Designing a minibinder against an SCP2 domain-containing protein

The target is an SCP2 domain-containing protein from Thermofilaceae, possibly a single domain of it. Its site combines hydrophobic helix faces, short stretches of strand and a loop with exposed backbone, with charged residues scattered among them.

Target sequence: MVGMPVDMTTCILLDAIKRRLNTSEKFKSAARGWTGTILVKLTPTLPGLPYVYKTFITIRDGRCAEIRALEPEEEEKADITVEMSVSTFDVLLRGEASSAAMVLRGRVKIKGKVFELLKRSAILEEVNRAMREMIFGGKAIPAMLPYLKREFTF

We start from a three-helix binder of 69 residues: MEEEIKEQEEFLEELFEMLRDFLEKNGDKEEKEFFERIYRIFKEAPKTSETFLEIFLALLFLIRKIFRR

Here is the predicted structure of the unmutated complex.
């Protein structure tokens, strides 16, 4: 594919999540009137996996403008940083607890302009739902496989 | 629930197969070692949603490193 980004699989996944967020009325309502950036950090829970997974989310007045993955060594300042283990993220993705409940339990740490996010608690919940649909609902498999096969057979 | 876990496992197996074939032909030493570490964890760790999520995230990281070069 001439002119395609080198990291096609990640781009396709994150773009699908962005589009899913931007078609969610709950997300639009929660993000209305807010412009800011959120950095989500996931710490590993399995021994031998040596990375911190970072996702940078840019929101402009009711819309997700950008979602991109950062390299572990990449430093990017955001208005809000949300930190949790992959174990906690799995609980949130499965819908077994809200982000707010996990903050109160000390399993999700929010730093920065915390009150802006707490007023808009549905933002993280809609991100969790979109990720769940792409990862656990099987929707990512049909979208990703053609690009994976193309990239790995070229 | 049990069907969902099985589907996640089957998806990951397919992803591992494709990456293994690619890396055998095109991978450097570091990529191959990281692949084998992830695969060993996949085979030895409990078959749970949490494990499969973390394996998936590690594989995405590996794929990004392969195509970044």
């Amino acid at each position: 594919m001439v002119g395609m980004p080198v990291d096609m699989t990640t781009c396709i996944l994150l773009d699908a999540i962005k589009r899913r967020l931007n078609t969610s009325e709950k997300f639009k309502s929660a993000a209305r009137g807010w412009t800011g950036t959120i950095l989500v950090k996931l710490t590993p829970t399995l021994p031998g996996l040596p990375y911190v997974y970072k996702t940078f989310i840019t929101i402009r007045d009711g819309r997700c403008a950008e979602i991109r993955a950062l390299e572990p060594e990449e430093e990017e300042k955001a208005d809000i940083t949300v930190e949790m283990s992959v174990s906690t993220f799995d609980v949130l993705l499965r819908g077994e607890a809200s982000s707010a409940a996990m903050v109160l339990r000390g399993r999700v740490k929010i730093k920065g302009k915390v009150f802006e996010l707490l007023k808009r608690s549905a933002i993280l919940e809609e991100v969790n739902r979109a990720m769940r649909e792409m990862i656990f609902g099987g929707k990512a498999i049909p979208a990703m496989l053609p690009y994976l096969k193309r990239e790995f057979t070229f | 629930m049990e069907e969902e876990i099985k589907e996640q496992e089957e998806f990951l197996e397919e992803l591992f197969e494709m990456l293994r074939d690619f890396l055998e032909k095109n991978g450097d030493k570091e990529e191959k070692e990281f692949f084998e570490r992830i695969y060993r964890i996949f085979k030895e760790a409990p078959k749970t949603s949490e494990t499969f999520l973390e394996i998936f995230l590690a594989l995405l990281f590996l794929i990004r490193k392969i195509f970044r070069r």

Every structure and binding effect here is computed, and none has been measured. Each round makes substitutions in the running best, and they carry forward only when the result ranks better.

Round 1. F56→R with R64→K ranks worse than the starting design. Originally, F56 touches target I135, while R64 forms salt bridges with target D7 and E71 and hydrogen-bonds to the L70 backbone. The variant cannot be placed reliably on the target, so we cannot say which interactions survive.

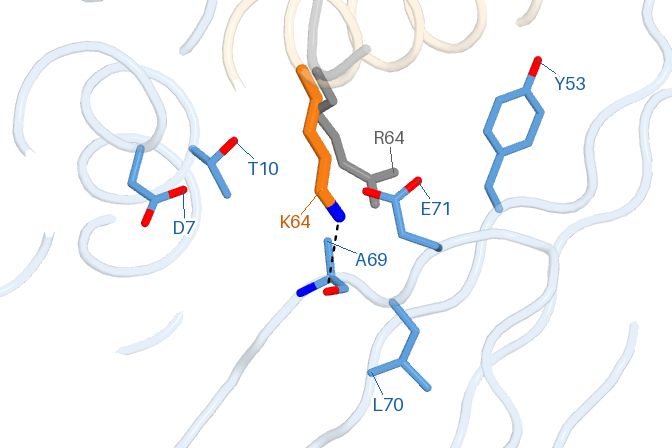
R64→K near target D7, T10 and E71, with the old side chain gray, the new one orange and target residues blue. Only one of the repeated predictions is pictured each time, with dashes for its possible hydrogen bonds; a bond that most other predictions lack is treated as absent in the text.

Round 2. F61→I increases predicted affinity and gives a new running best. The phenylalanine rests on target P72, whereas isoleucine lies against Y51 and Y53. A smaller, branched side chain may fit better beside these two rings.

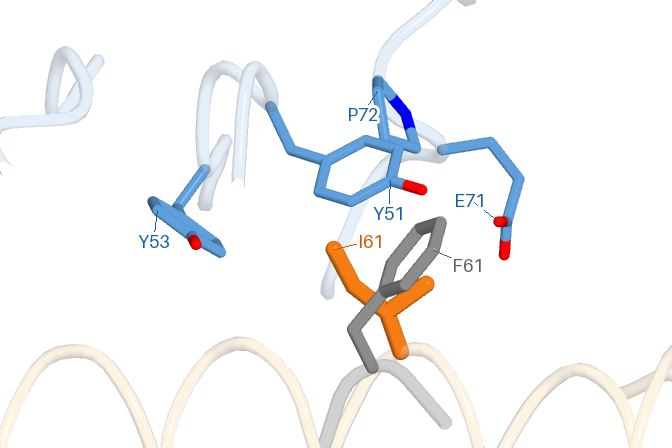
F61→I beside target Y51, Y53 and P72.

Round 3. L57→F leaves predicted binding about the same, so it is not kept. Leucine touches target Y53, and phenylalanine also reaches L42 and F89. The added hydrophobic contact brings no evident gain here.

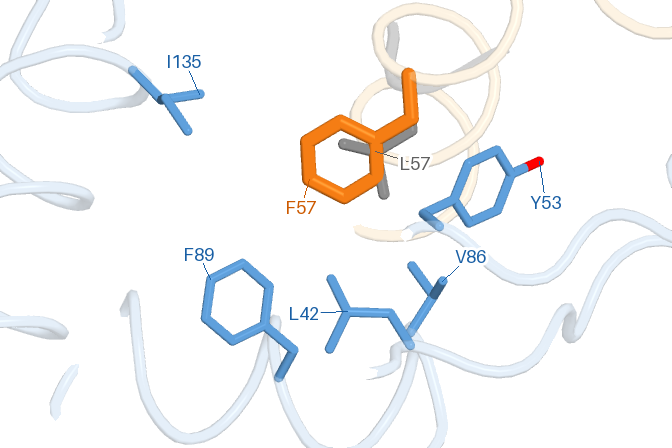
L57→F among target L42, Y53 and F89.

Round 4. M18→I is computed to be favorable and is kept. Methionine meets target L148, K149 and F152, while isoleucine retains K149 and F152. The contacts do not explain the gain, though a less flexible side chain may cost less to hold in place.

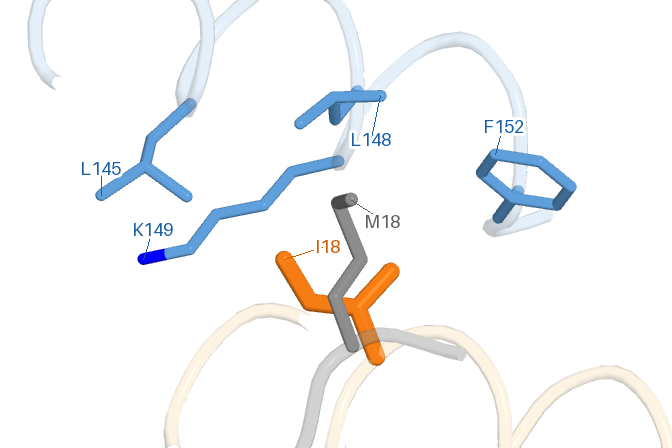
M18→I facing target L148, K149 and F152.

Round 5. With N26→L and T51→I, the design is less likely to bind, by the model, and both are dropped. Position 26 loses its contact with target F154. Isoleucine 51 settles against target L46, which threonine only grazes, but binder I55 loses that same partner. Either substitution could be responsible.

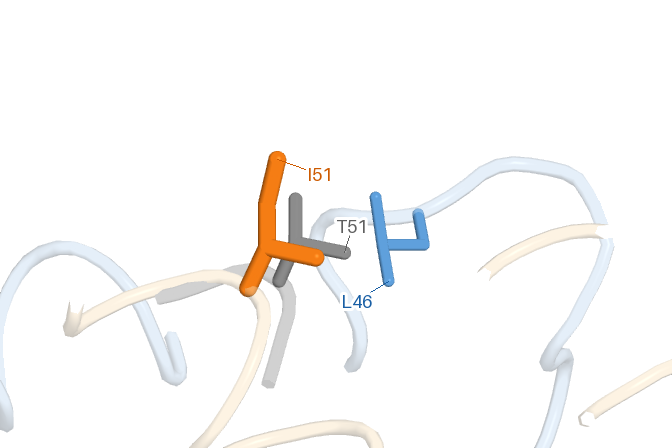
T51→I next to target L46.

Round 6. Q8→F with F22→Y is predicted to boost binding, and both carry forward. Binder F8 keeps glutamine's contact with target F136 and adds I135, a plausible hydrophobic match. Binder Y22 stays on target F152 but gives up F154. Neither substitution can take the credit alone.

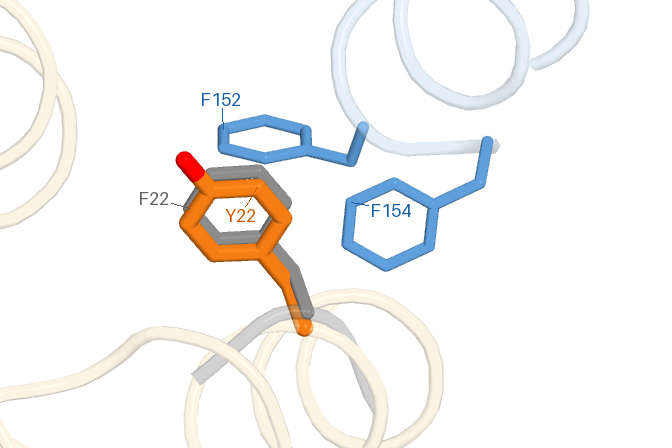
F22→Y near target F152 and F154.

Round 7. F34→E with F67→K ranks better and becomes the running best. Position 34 trades packing against target Y51 for a hydrogen bond to it. Binder K67 keeps the contacts with target V6, E151 and F152 and adds D7. Lysine may suit these acidic neighbors, but the gain belongs to the pair.

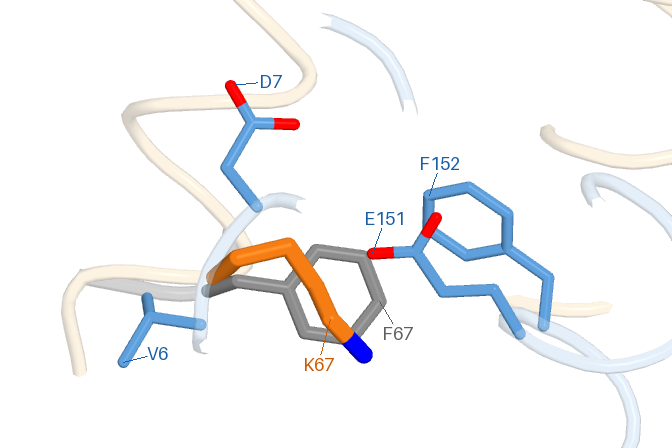
F67→K among target V6, D7, E151 and F152.

Round 8. I41→M decreases predicted affinity, so isoleucine stays. Both side chains touch target L46 and L49, but methionine meets P47 in place of G48. Binder E54 also loses its hydrogen bond to target Y53, suggesting that the longer side chain disturbs the fit around this loop.

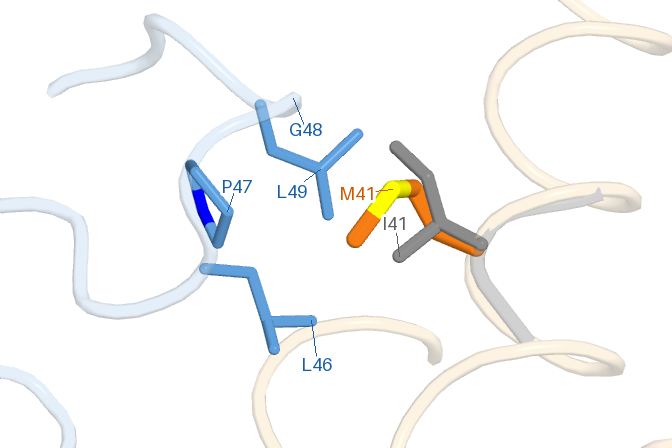
I41→M along target L46, P47, G48 and L49.

Round 9. I18→V with E54→M ranks far worse and is discarded. Valine loses target L148. Binder E54 hydrogen-bonds to target Y53 and the backbone of T45 and L46; methionine keeps some packing but none of those bonds. Their loss is a likely cause, although valine may contribute.

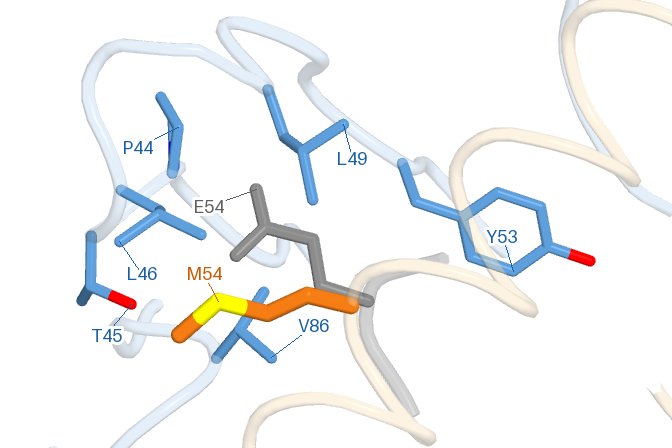
E54→M near target T45, L46 and Y53.

Round 10. E54→K with L57→I is predicted to diminish binding sharply, and the running best stands. Lysine touches target L46 and V86 but loses glutamate's hydrogen bonds, and its charged amine cannot act as an acceptor. Binder I57 adds target V86 and F89 to its Y53 contact, with an effect we cannot separate.

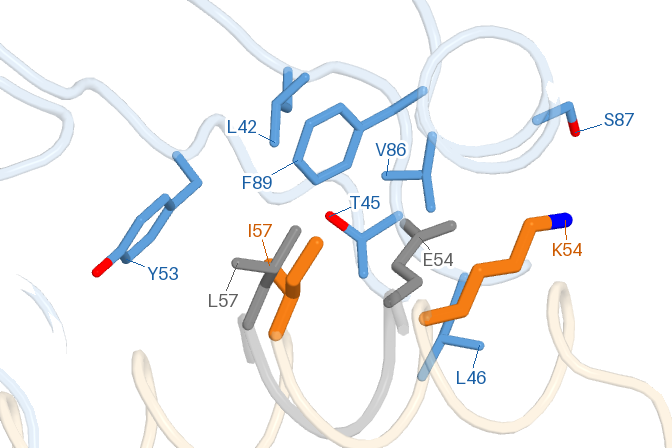
E54→K and L57→I near target L46, Y53, V86 and F89.

Round 11. E50→S with K67→F is computed to be unfavorable, and neither is kept. Serine removes a negative charge close to target D90, but also the hydrogen bond to S87. Phenylalanine at binder position 67 loses target D7. The lost interactions may outweigh any relief from repulsion.

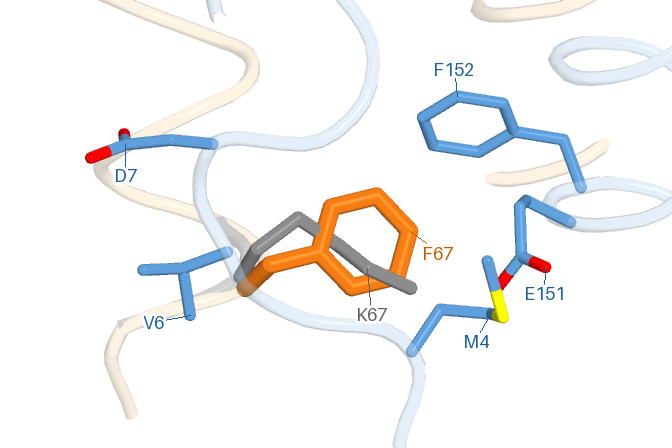
K67→F beside target V6, D7, E151 and F152.

Round 12. After L53→E and I61→V, predicted affinity decreases steeply, so both are set aside. Binder L53 nestles among target V86, F89, D90 and L93. Glutamate gains a salt bridge to target R132, but leaves F89 and L93 and brings like charge near D90, probably a poor trade. Binder V61 also loses target Y53.

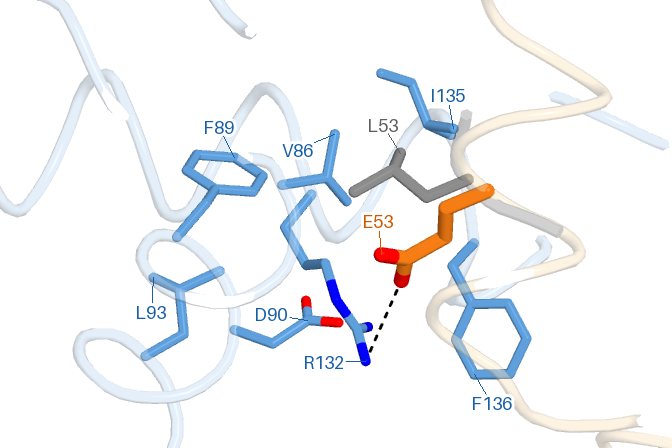
L53→E among target V86, F89, D90, L93 and R132.

Round 13. F11→R with I61→S ranks about level with the running best, which stays. Arginine keeps target I141 and exchanges L145 and L148 for P142. Serine keeps target Y51 but loses Y53 and P72. The contacts do not explain why these losses are tolerated.

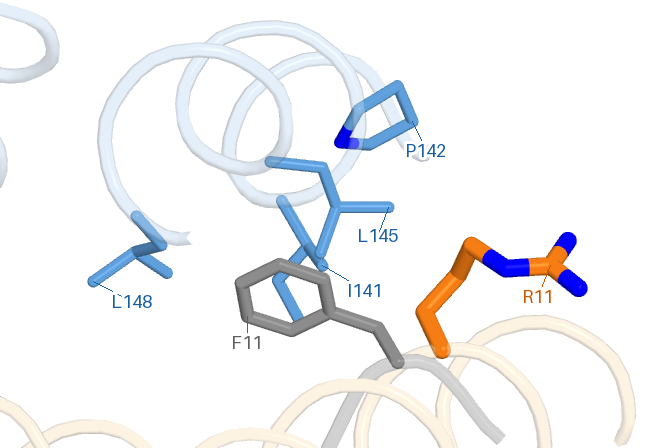
F11→R near target I141, P142, L145 and L148.

Round 14. I41→V and E54→D make the design far less likely to bind, by the model, and are dropped. Valine loses target G48. Aspartate preserves the hydrogen bonds to target T45, L46 and Y53, though it no longer packs against T45 or Y53. Its shorter reach may matter, but these modest changes do not readily explain so large a fall.

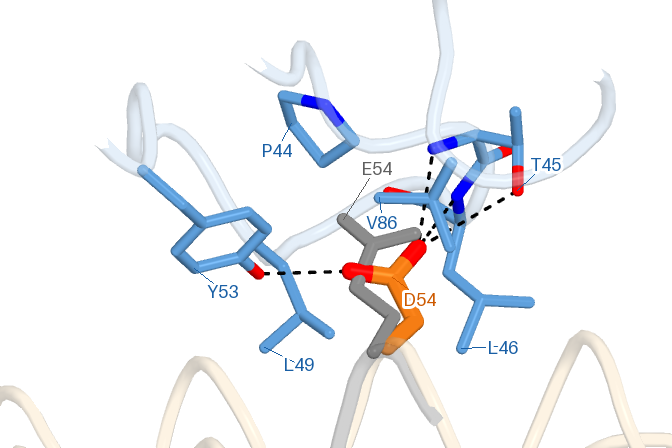
E54→D beside target T45, L46 and Y53.

Round 15. E13→M with L57→F increases predicted affinity, and both join the running best. Position 13 has no stable target contact before or after. Binder F57 extends from target Y53 to L42, F89 and I135. Since L57→F alone is neutral in round 3, the gain could reflect binder M13, the intervening substitutions or a combination.

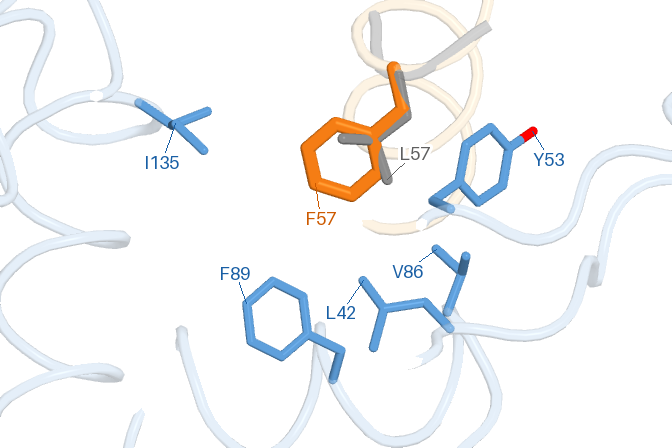
L57→F among target L42, Y53, F89 and I135.

Round 16. E54→I is computed to be strongly unfavorable, so glutamate remains. Isoleucine still touches target L46, L49 and V86, but the hydrogen bonds to the loop backbone and Y53 vanish. This substitution isolates position 54 and suggests that hydrophobic packing cannot replace a well-placed carboxylate.

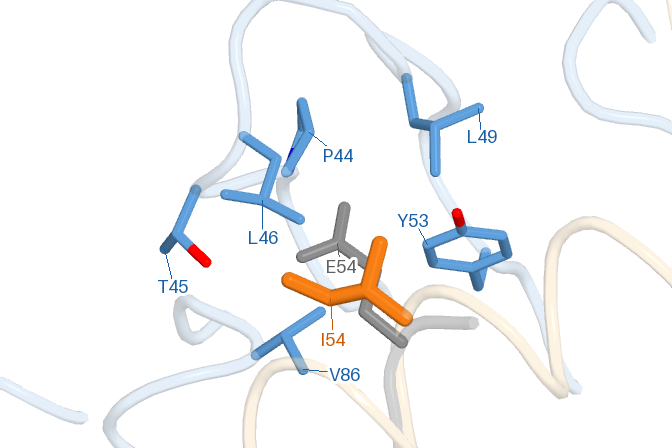
E54→I near target T45, L46, L49, Y53 and V86.

Round 17. F8→Y with L15→M ranks far worse and is not adopted. The ring at position 8 leaves target I135 and F136 for I141, while position 15 stays on target L148. The added hydroxyl may suit the original hydrophobic spot poorly, but methionine could share the blame.

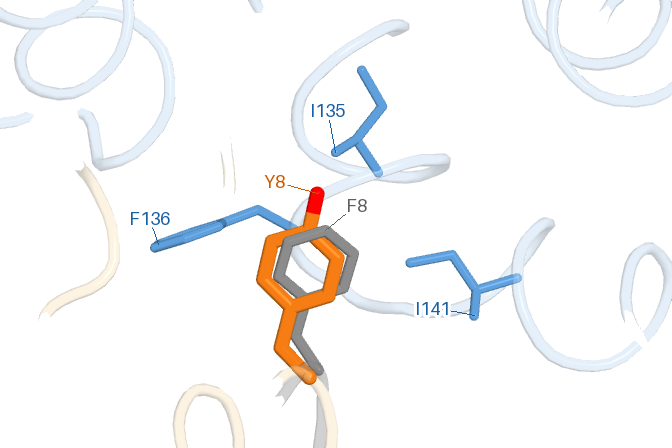
F8→Y near target I135, F136 and I141.

The best design overall comes from round 15. It carries Q8→F, E13→M, M18→I, F22→Y, F34→E, L57→F, F61→I and F67→K, ranks far better than the start, and has a confidently predicted interface.

Final sequence: MEEEIKEFEEFLMELFEILRDYLEKNGDKEEKEEFERIYRIFKEAPKTSETFLEIFFALLILIRKIKRR

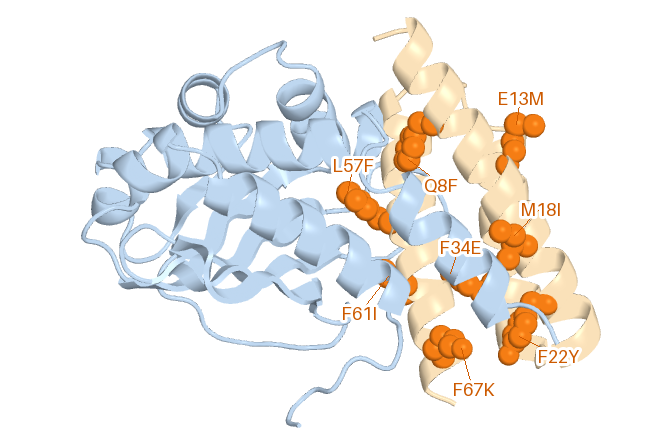
The final complex, with the target pale blue, the binder pale orange and side chains that differ from the start as orange spheres.

So what does this target want? The predictions favor an interface centered on the binder's third helix. The clearest preference is glutamate at 54, hydrogen-bonded to target Y53 and the backbone of T45 and L46. Around it, they favor leucine at 53 against the target's hydrophobic helix face, leucine or phenylalanine at 57, and isoleucine over phenylalanine at 61. Arginine at 64 and lysine at 67 face acidic target residues, although their support, like that for leucine 53, comes from paired substitutions.

On the binder's other helices, the predictions favor isoleucine over methionine at 18 and 41. With less certainty, they favor phenylalanine at 8 against target I135 and F136, an aromatic ring at 22 on target F152, and glutamate at 34 bonded to target Y51.

They disfavor every tested design that replaces binder E54, even with aspartate. They also caution against negative charge at 53, beside target D90, and tyrosine at 8, though neither is tested alone.